Biochemist: The target is an AgmX/PglI C-terminal domain-containing protein from Myxococcia.

Target sequence: MTRPGPLSALLALLVAASPLAAQGRSRRHRPPPRVATPRPVDLRLLRTERASAASAALALPTMLPAVHRCIEQARAVDPASLATIRHVDVVVSLTLGGRATAVTFDPPLLARGLSACLGDALLTWRQSGVIHPRASVYLALELRPR

Starting binder: MTEKELREEAFQEYIKIIIINMTEEGEYYIYNEEKDKVKYFSNFEDLKKYVKKEFEKFYKDYKAENA

Modelled complex:
């Protein structure tokens, strides 16, 4: 369960070298800005088993462009199919050596093509720090209605 | 417990309080739920450096409480 609290959107500042980082916050009479653009989907790392959590945390951002594309593609095909999806547990199984071999979704993703798209994307998962067989990465996919 | 094992345990707790995501414009961000603090980065290498630095602060506190 993700609870990104925008309560301190006051901290919505600072990206090195980014022009957006130069937009720091200080409007005292206005509500603080939320995290930049709330995306319709979050992919959160929950835990790992027999795999480095640090390595998994750094692998996750590399998946985000593809995950977002899969969601937008599914929405373009049939936006109603996404309307009831809120939280999906995701398990990525890893080989010794840290490559994904399987991706499962619970509950199953029934929107046309979404499970295949996300599965293909997450099967590109690679990380270090897998020195035992049967390693797993546990993620939560959280979708918001638009 | 080895230092390596303690660090792994601590990182499993650290990931419970952070969210790493990306804006539609392609910037990375990390939100720390405990501190209610968000940071944005224009490239992945800077995000990695920040995560390592923030985790070391978290680990100091974690180690002091669990050593």
């Amino acid at each position: 369960m993700t609870r990104p609290g925008p309560l301190s959107a006051l901290l919505a500042l600072l990206v090195a070298a980014s022009p957006l980082a130069a937009q720091g916050r200080s409007r005292r009479h206005r509500p603080p800005p939320r995290v930049a653009t709330p995306r319709p989907v979050d992919l959160r790392l929950l835990r790992t088993e027999r795999a480095s959590a640090a390595s998994a945390a750094l692998a996750l951002p590399t998946m985000l462009p593809a995950v977002h594309r899969c969601i937008e593609q599914a929405r373009a095909v049939d936006p109603a199919s996404l309307a009831t999806i809120r939280h999906v547990d995701v398990v990525v199984s890893l080989t010794l050596g840290g490559r994904a071999t399987a991706v499962t979704f619970d509950p199953p993703l029934l929107a046309r093509g979404l499970s295949a798209c996300l599965g293909d994307a997450l099967l590109t998962w690679r990380q270090s720090g897998v020195i035992h067989p049967r390693a797993s990465v546990y993620l939560a996919l959280e979708l918001r209605p638009r | 417990m080895t230092e390596k094992e303690l660090r792994e345990e601590a990182f499993q707790e650290y990931i419970k309080i952070i969210i790493i995501n990306m804006t539609e414009e392609g910037e990375y961000y990390i939100y720390n739920e405990e501190k209610d603090k968000v940071k944005y980065f224009s490239n992945f290498e800077d995000l990695k450096k920040y995560v390592k630095k923030e985790f070391e602060k978290f680990y100091k506190d974690y180690k002091a409480e669990n050593a």

Structural biologist: Every structure and outcome here is computed, and none is measured in an assay.

Biochemist: With the starting binder as the template, what about glutamate in place of Tyr40 and proline in place of Lys48?

Structural biologist: That variant ranks far worse, with no reliable pose. Tyr40 only grazes the target, while Lys48 rests against target Leu58. Proline may disrupt the binder's second helix, though the edits cannot be separated.

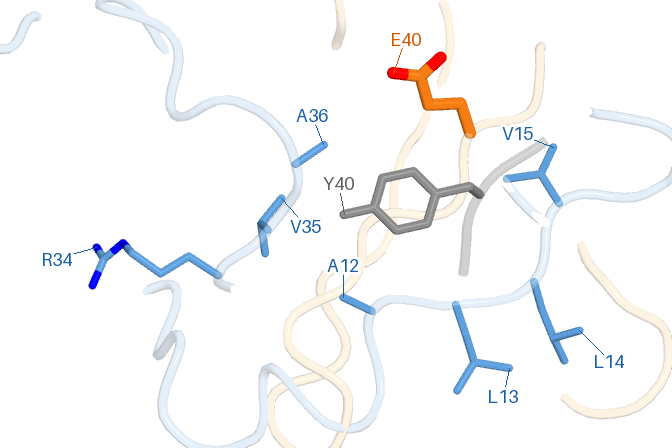
Glutamate in place of Tyr40, overlaid on the template's pose near target Arg34 and Val35, with the old side chain gray, the new orange and target residues blue. The close-ups each come from a single predicted structure, whose polar contacts are dashed; the discussion ignores those that don't recur across predictions.

Biochemist: And tryptophan in place of both Gln12 and Lys48?

Structural biologist: The pair is predicted to be very harmful. Both rings find contacts, but Gln12's hydrogen bonds to target Thr48 vanish, and Glu8 leaves target Ser52 and Ala53 as the binder shifts. Bulk seems a poor substitute for those bonds.

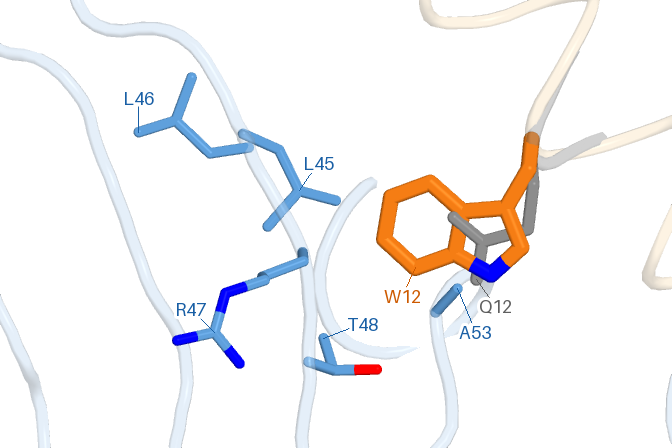
Tryptophan in place of Gln12 near target Leu45 to Thr48, with the template overlaid on the new pose.

Biochemist: Tryptophan in place of Met22, with valine in place of Tyr28?

Structural biologist: It ranks much worse, and its placement is uncertain. Met22 lies against target Leu64 and Pro65, and Tyr28 against Pro61. Enlarging one and shrinking the other may spoil the fit along that target helix.

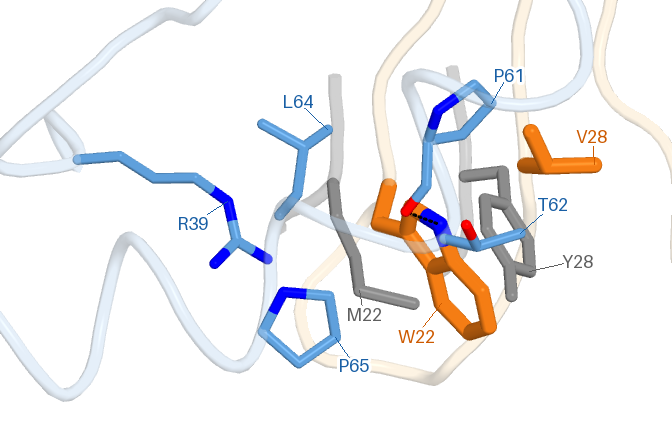
Tryptophan in place of Met22 and valine in place of Tyr28, near target Pro61, Leu64 and Pro65.

Biochemist: How about serine in place of Gln12 and tyrosine in place of Ile19?

Structural biologist: These are predicted to be very harmful, leaving no dependable pose. Serine may be too short to reach target Thr48, and tyrosine too large where Ile19 meets target Arg44.

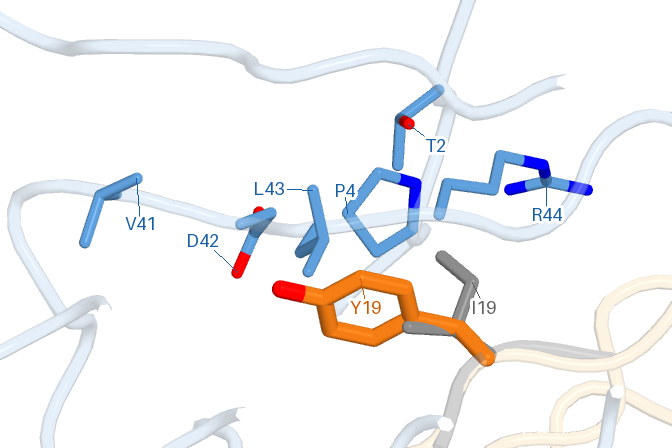
Tyrosine in place of Ile19, overlaid on the template's pose near target Asp42 and Arg44.

Biochemist: Valine in place of Glu8, and arginine in place of Glu33?

Structural biologist: This ranks far worse and cannot be placed reliably. Glu8 hydrogen-bonds to the backbone of target Ala53, and Glu33 forms a salt bridge with target Arg44. An arginine there would plausibly be repelled.

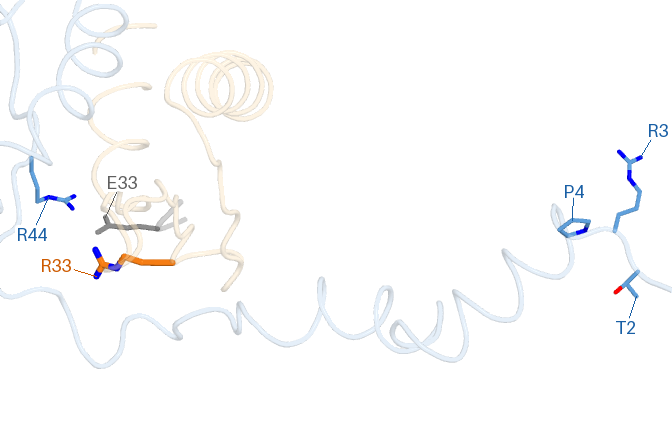
Arginine in place of Glu33, near target Arg44.

Biochemist: What of glutamate in place of Gln12 and leucine in place of Val51?

Structural biologist: They are predicted to be strongly harmful. The binder shifts, losing its hydrogen bonds to target Thr48 and Ala53, and Leu51 only brushes target Leu58, where valine sits snugly. Unlike glutamine, glutamate's side chain cannot donate a hydrogen bond, which may matter.

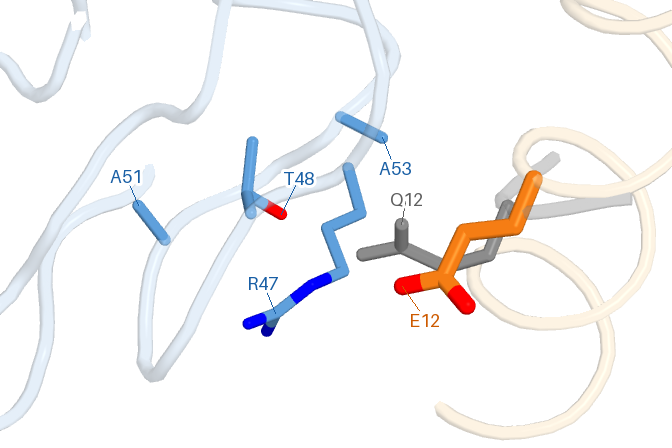
Glutamate in place of Gln12, near target Thr48 and Ala53.

Biochemist: Phenylalanine in place of Tyr31, with threonine in place of Val38?

Structural biologist: These are predicted to be harmless: the variant ranks about level, so the template stays. Neither original residue touches the target consistently. In a shifted pose, Phe31 meets target Pro32 and Glu24 pairs with target Arg146, without evident benefit.

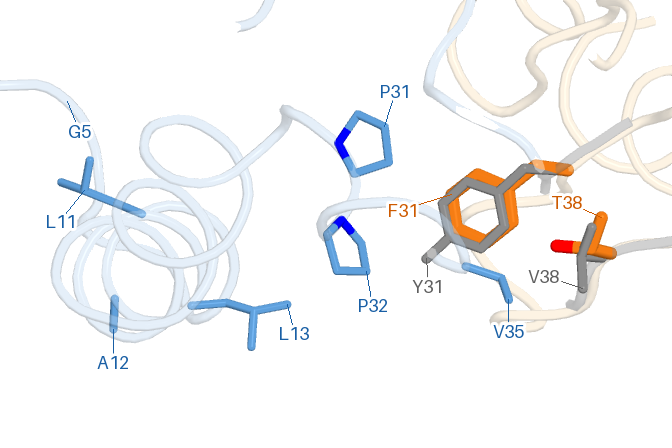
Phenylalanine in place of Tyr31 and threonine in place of Val38, near target Pro31 and Pro32.

Biochemist: Lysine in place of Glu8, and alanine in place of Ile18?

Structural biologist: That ranks far worse, with no trustworthy pose. Lysine may disturb the contacts Glu8 makes with target Ser52 and Ala53. Ile18 hardly reaches target Arg44, but could support the binder's own fold.

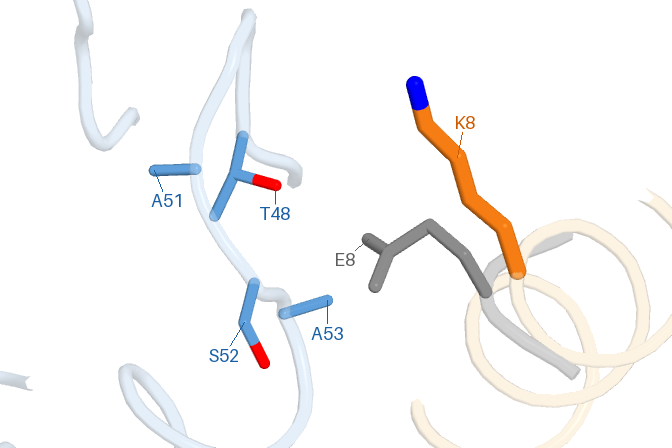
Lysine in place of Glu8, near target Ser52 and Ala53.

Biochemist: What about isoleucine in place of Asn21 and phenylalanine in place of Leu47?

Structural biologist: The combination is predicted to be very harmful, and its pose is unresolved. Isoleucine's side chain cannot reproduce Asn21's hydrogen bonds to target Asp42 and His68, and phenylalanine may crowd target Pro61, which Leu47 touches.

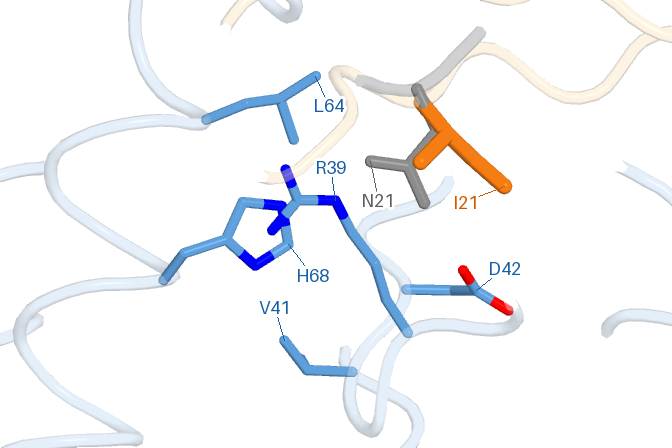
Isoleucine in place of Asn21, overlaid on the template's pose near target Asp42 and His68.

Biochemist: Valine in place of Ile19, with threonine in place of Leu47?

Structural biologist: It ranks worse. The pose moves, and although Val19 still meets target Arg44, Thr47 has no lasting contact with target Pro61. A small polar side chain probably covers that ring less well than leucine.

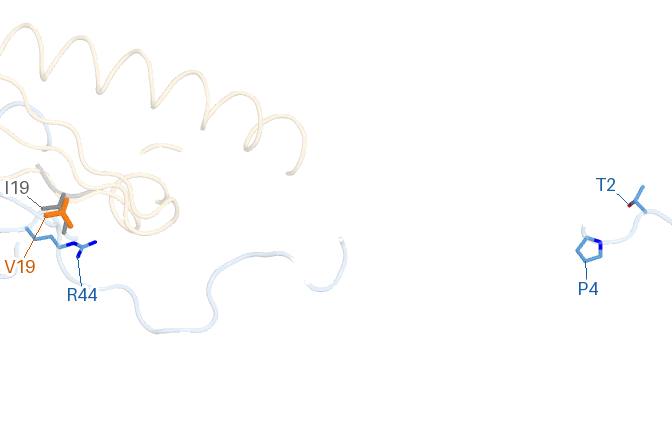
Valine in place of Ile19, near target Arg44.

Biochemist: Proline in place of Ile15, and tryptophan in place of Tyr31?

Structural biologist: Together they are predicted to be harmful. Pro15 keeps target Leu45 but trades Arg47 for Ala53, while Trp31 reaches target Pro32 and Pro33. Contacts along the binder's first helix rearrange and Glu8 loses its hold, suggesting that proline distorts the helix.

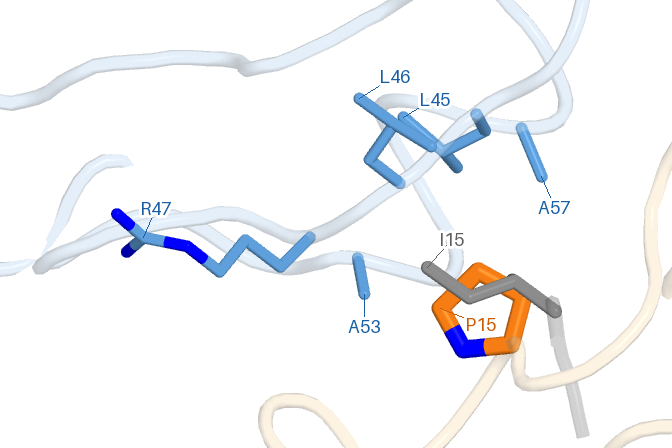
Proline in place of Ile15, near target Leu45, Arg47 and Ala53.

Biochemist: Glutamine in place of Met22, with alanine in place of Val38?

Structural biologist: This variant ranks better and becomes the template. In a shifted pose, Gln22 still lies against target Leu64 and Pro65 but loses the backbone hydrogen bond to Arg39. Ala38 skims target Pro31, whereas valine has no stable partner. These contacts do not explain the gain.

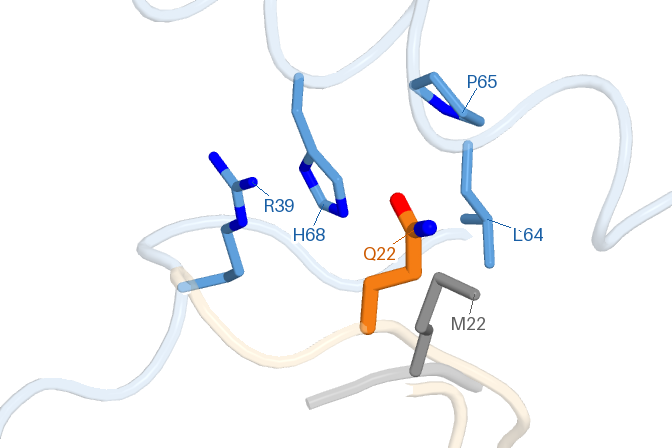
Glutamine in place of Met22, near target Arg39, Leu64, Pro65 and His68.

Biochemist: On that template, leucine in place of Phe11 and valine in place of Tyr31?

Structural biologist: The result ranks far worse and lacks a convincing pose. In this template Phe11 covers target Ala53, Ala54 and Ala57, and Tyr31 meets target Pro31. Smaller side chains may leave those surfaces uncovered.

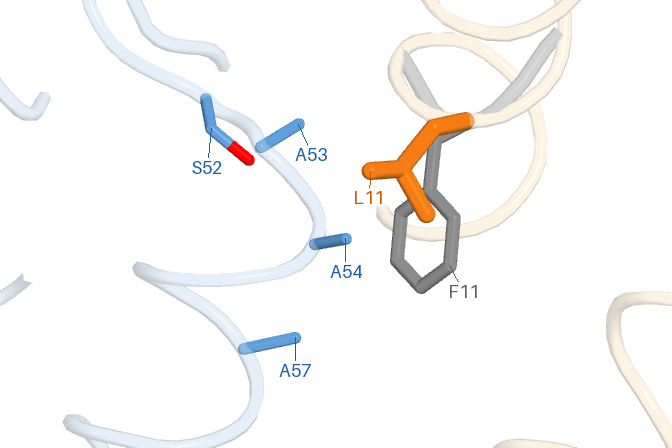
Leucine in place of Phe11, overlaid on the template's pose near target Ala53, Ala54 and Ala57.

Biochemist: Aspartate in place of Glu24, and histidine in place of Asn66?

Structural biologist: They are predicted to be harmful. The pose shifts and Asp24 forms a salt bridge with target Arg39, which Glu24 only grazes. Binder position 66 has no regular contact either way, so the cause is unclear.

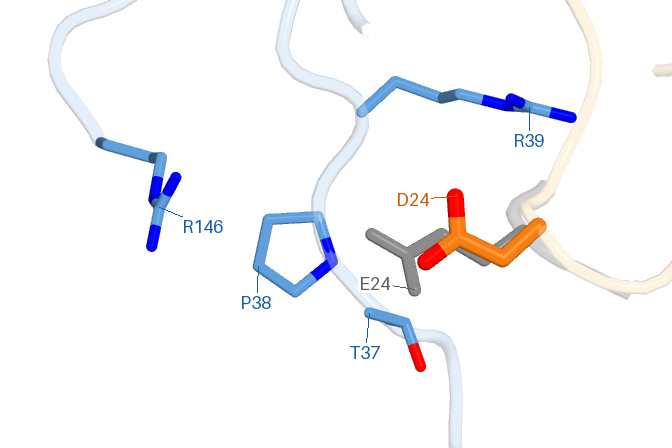
Aspartate in place of Glu24, near target Thr37 and Arg39.

Biochemist: And aspartate in place of both Glu24 and Glu25?

Structural biologist: That ranks far worse than the template. The same bridge to target Arg39 appears, and binder position 25 still has no steady partner. Aspartate might strain the loop, but the contacts offer no explanation.

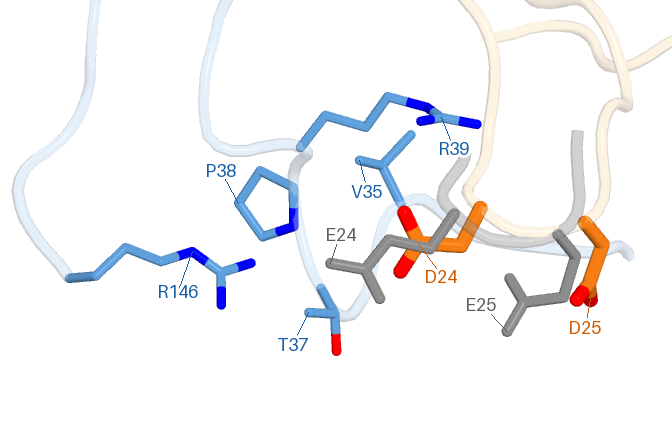
Aspartate in place of Glu24 and Glu25, near target Thr37, Pro38 and Arg39.

Biochemist: Phenylalanine in place of Ile20, with valine in place of Phe44?

Structural biologist: The pair is predicted to be helpful, and this variant becomes the template. Phe20 keeps target Pro61, adds Leu60 and forms a backbone hydrogen bond with Leu43. Val44 retains target Pro61 and Thr62. As the pose shifts, Asn21 gains a hydrogen bond to target Arg39's backbone, while Tyr28 leaves Pro61. The ring may fill this hydrophobic patch better from position 20, though neither edit is tested alone.

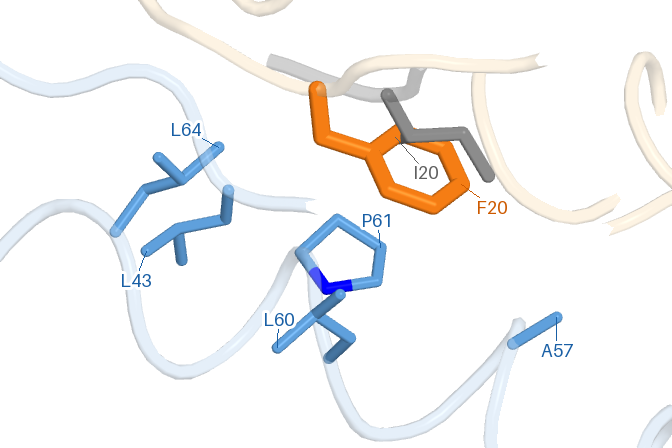
Phenylalanine in place of Ile20, near target Leu43, Leu60 and Pro61.

Biochemist: Which design is best overall?

Structural biologist: That last variant, which ranks far better than the start and carries Phe20, Gln22, Ala38 and Val44.

Its sequence: MTEKELREEAFQEYIKIIIFNQTEEGEYYIYNEEKDKAKYFSNVEDLKKYVKKEFEKFYKDYKAENA

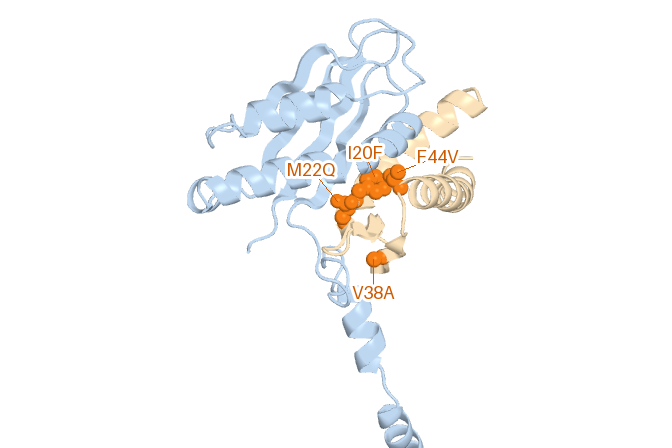
The final complex, with the target pale blue, the binder pale orange and side chains that differ from the start as orange spheres.

Biochemist: So what does this target want from a binder?

Structural biologist: The edits come in pairs, so single-position preferences are inferences. On the binder's first helix, the predictions favor hydrogen bonds from Glu8 to target Ala53 and from Gln12 to target Thr48, with aromatic Phe11 over the target's alanines and aliphatic Ile15 against target Leu45.

Along the first strand, they favor aliphatic Ile19 beside target Arg44 and aromatic Phe20 on target Leu60 and Pro61. The amides Asn21 and Gln22 follow, both hydrogen-bonded to target Arg39 and His68 in the final model. Acidic Glu33 complements target Arg44, and the medium-sized nonpolar Val44, Leu47 and Val51 cover the target helix around Leu58 and Pro61.

The predictions disfavor helix prolines, charge reversals at binder positions 8 and 33, replacing Gln12 or Asn21, and aspartate at 24, despite its added salt bridge.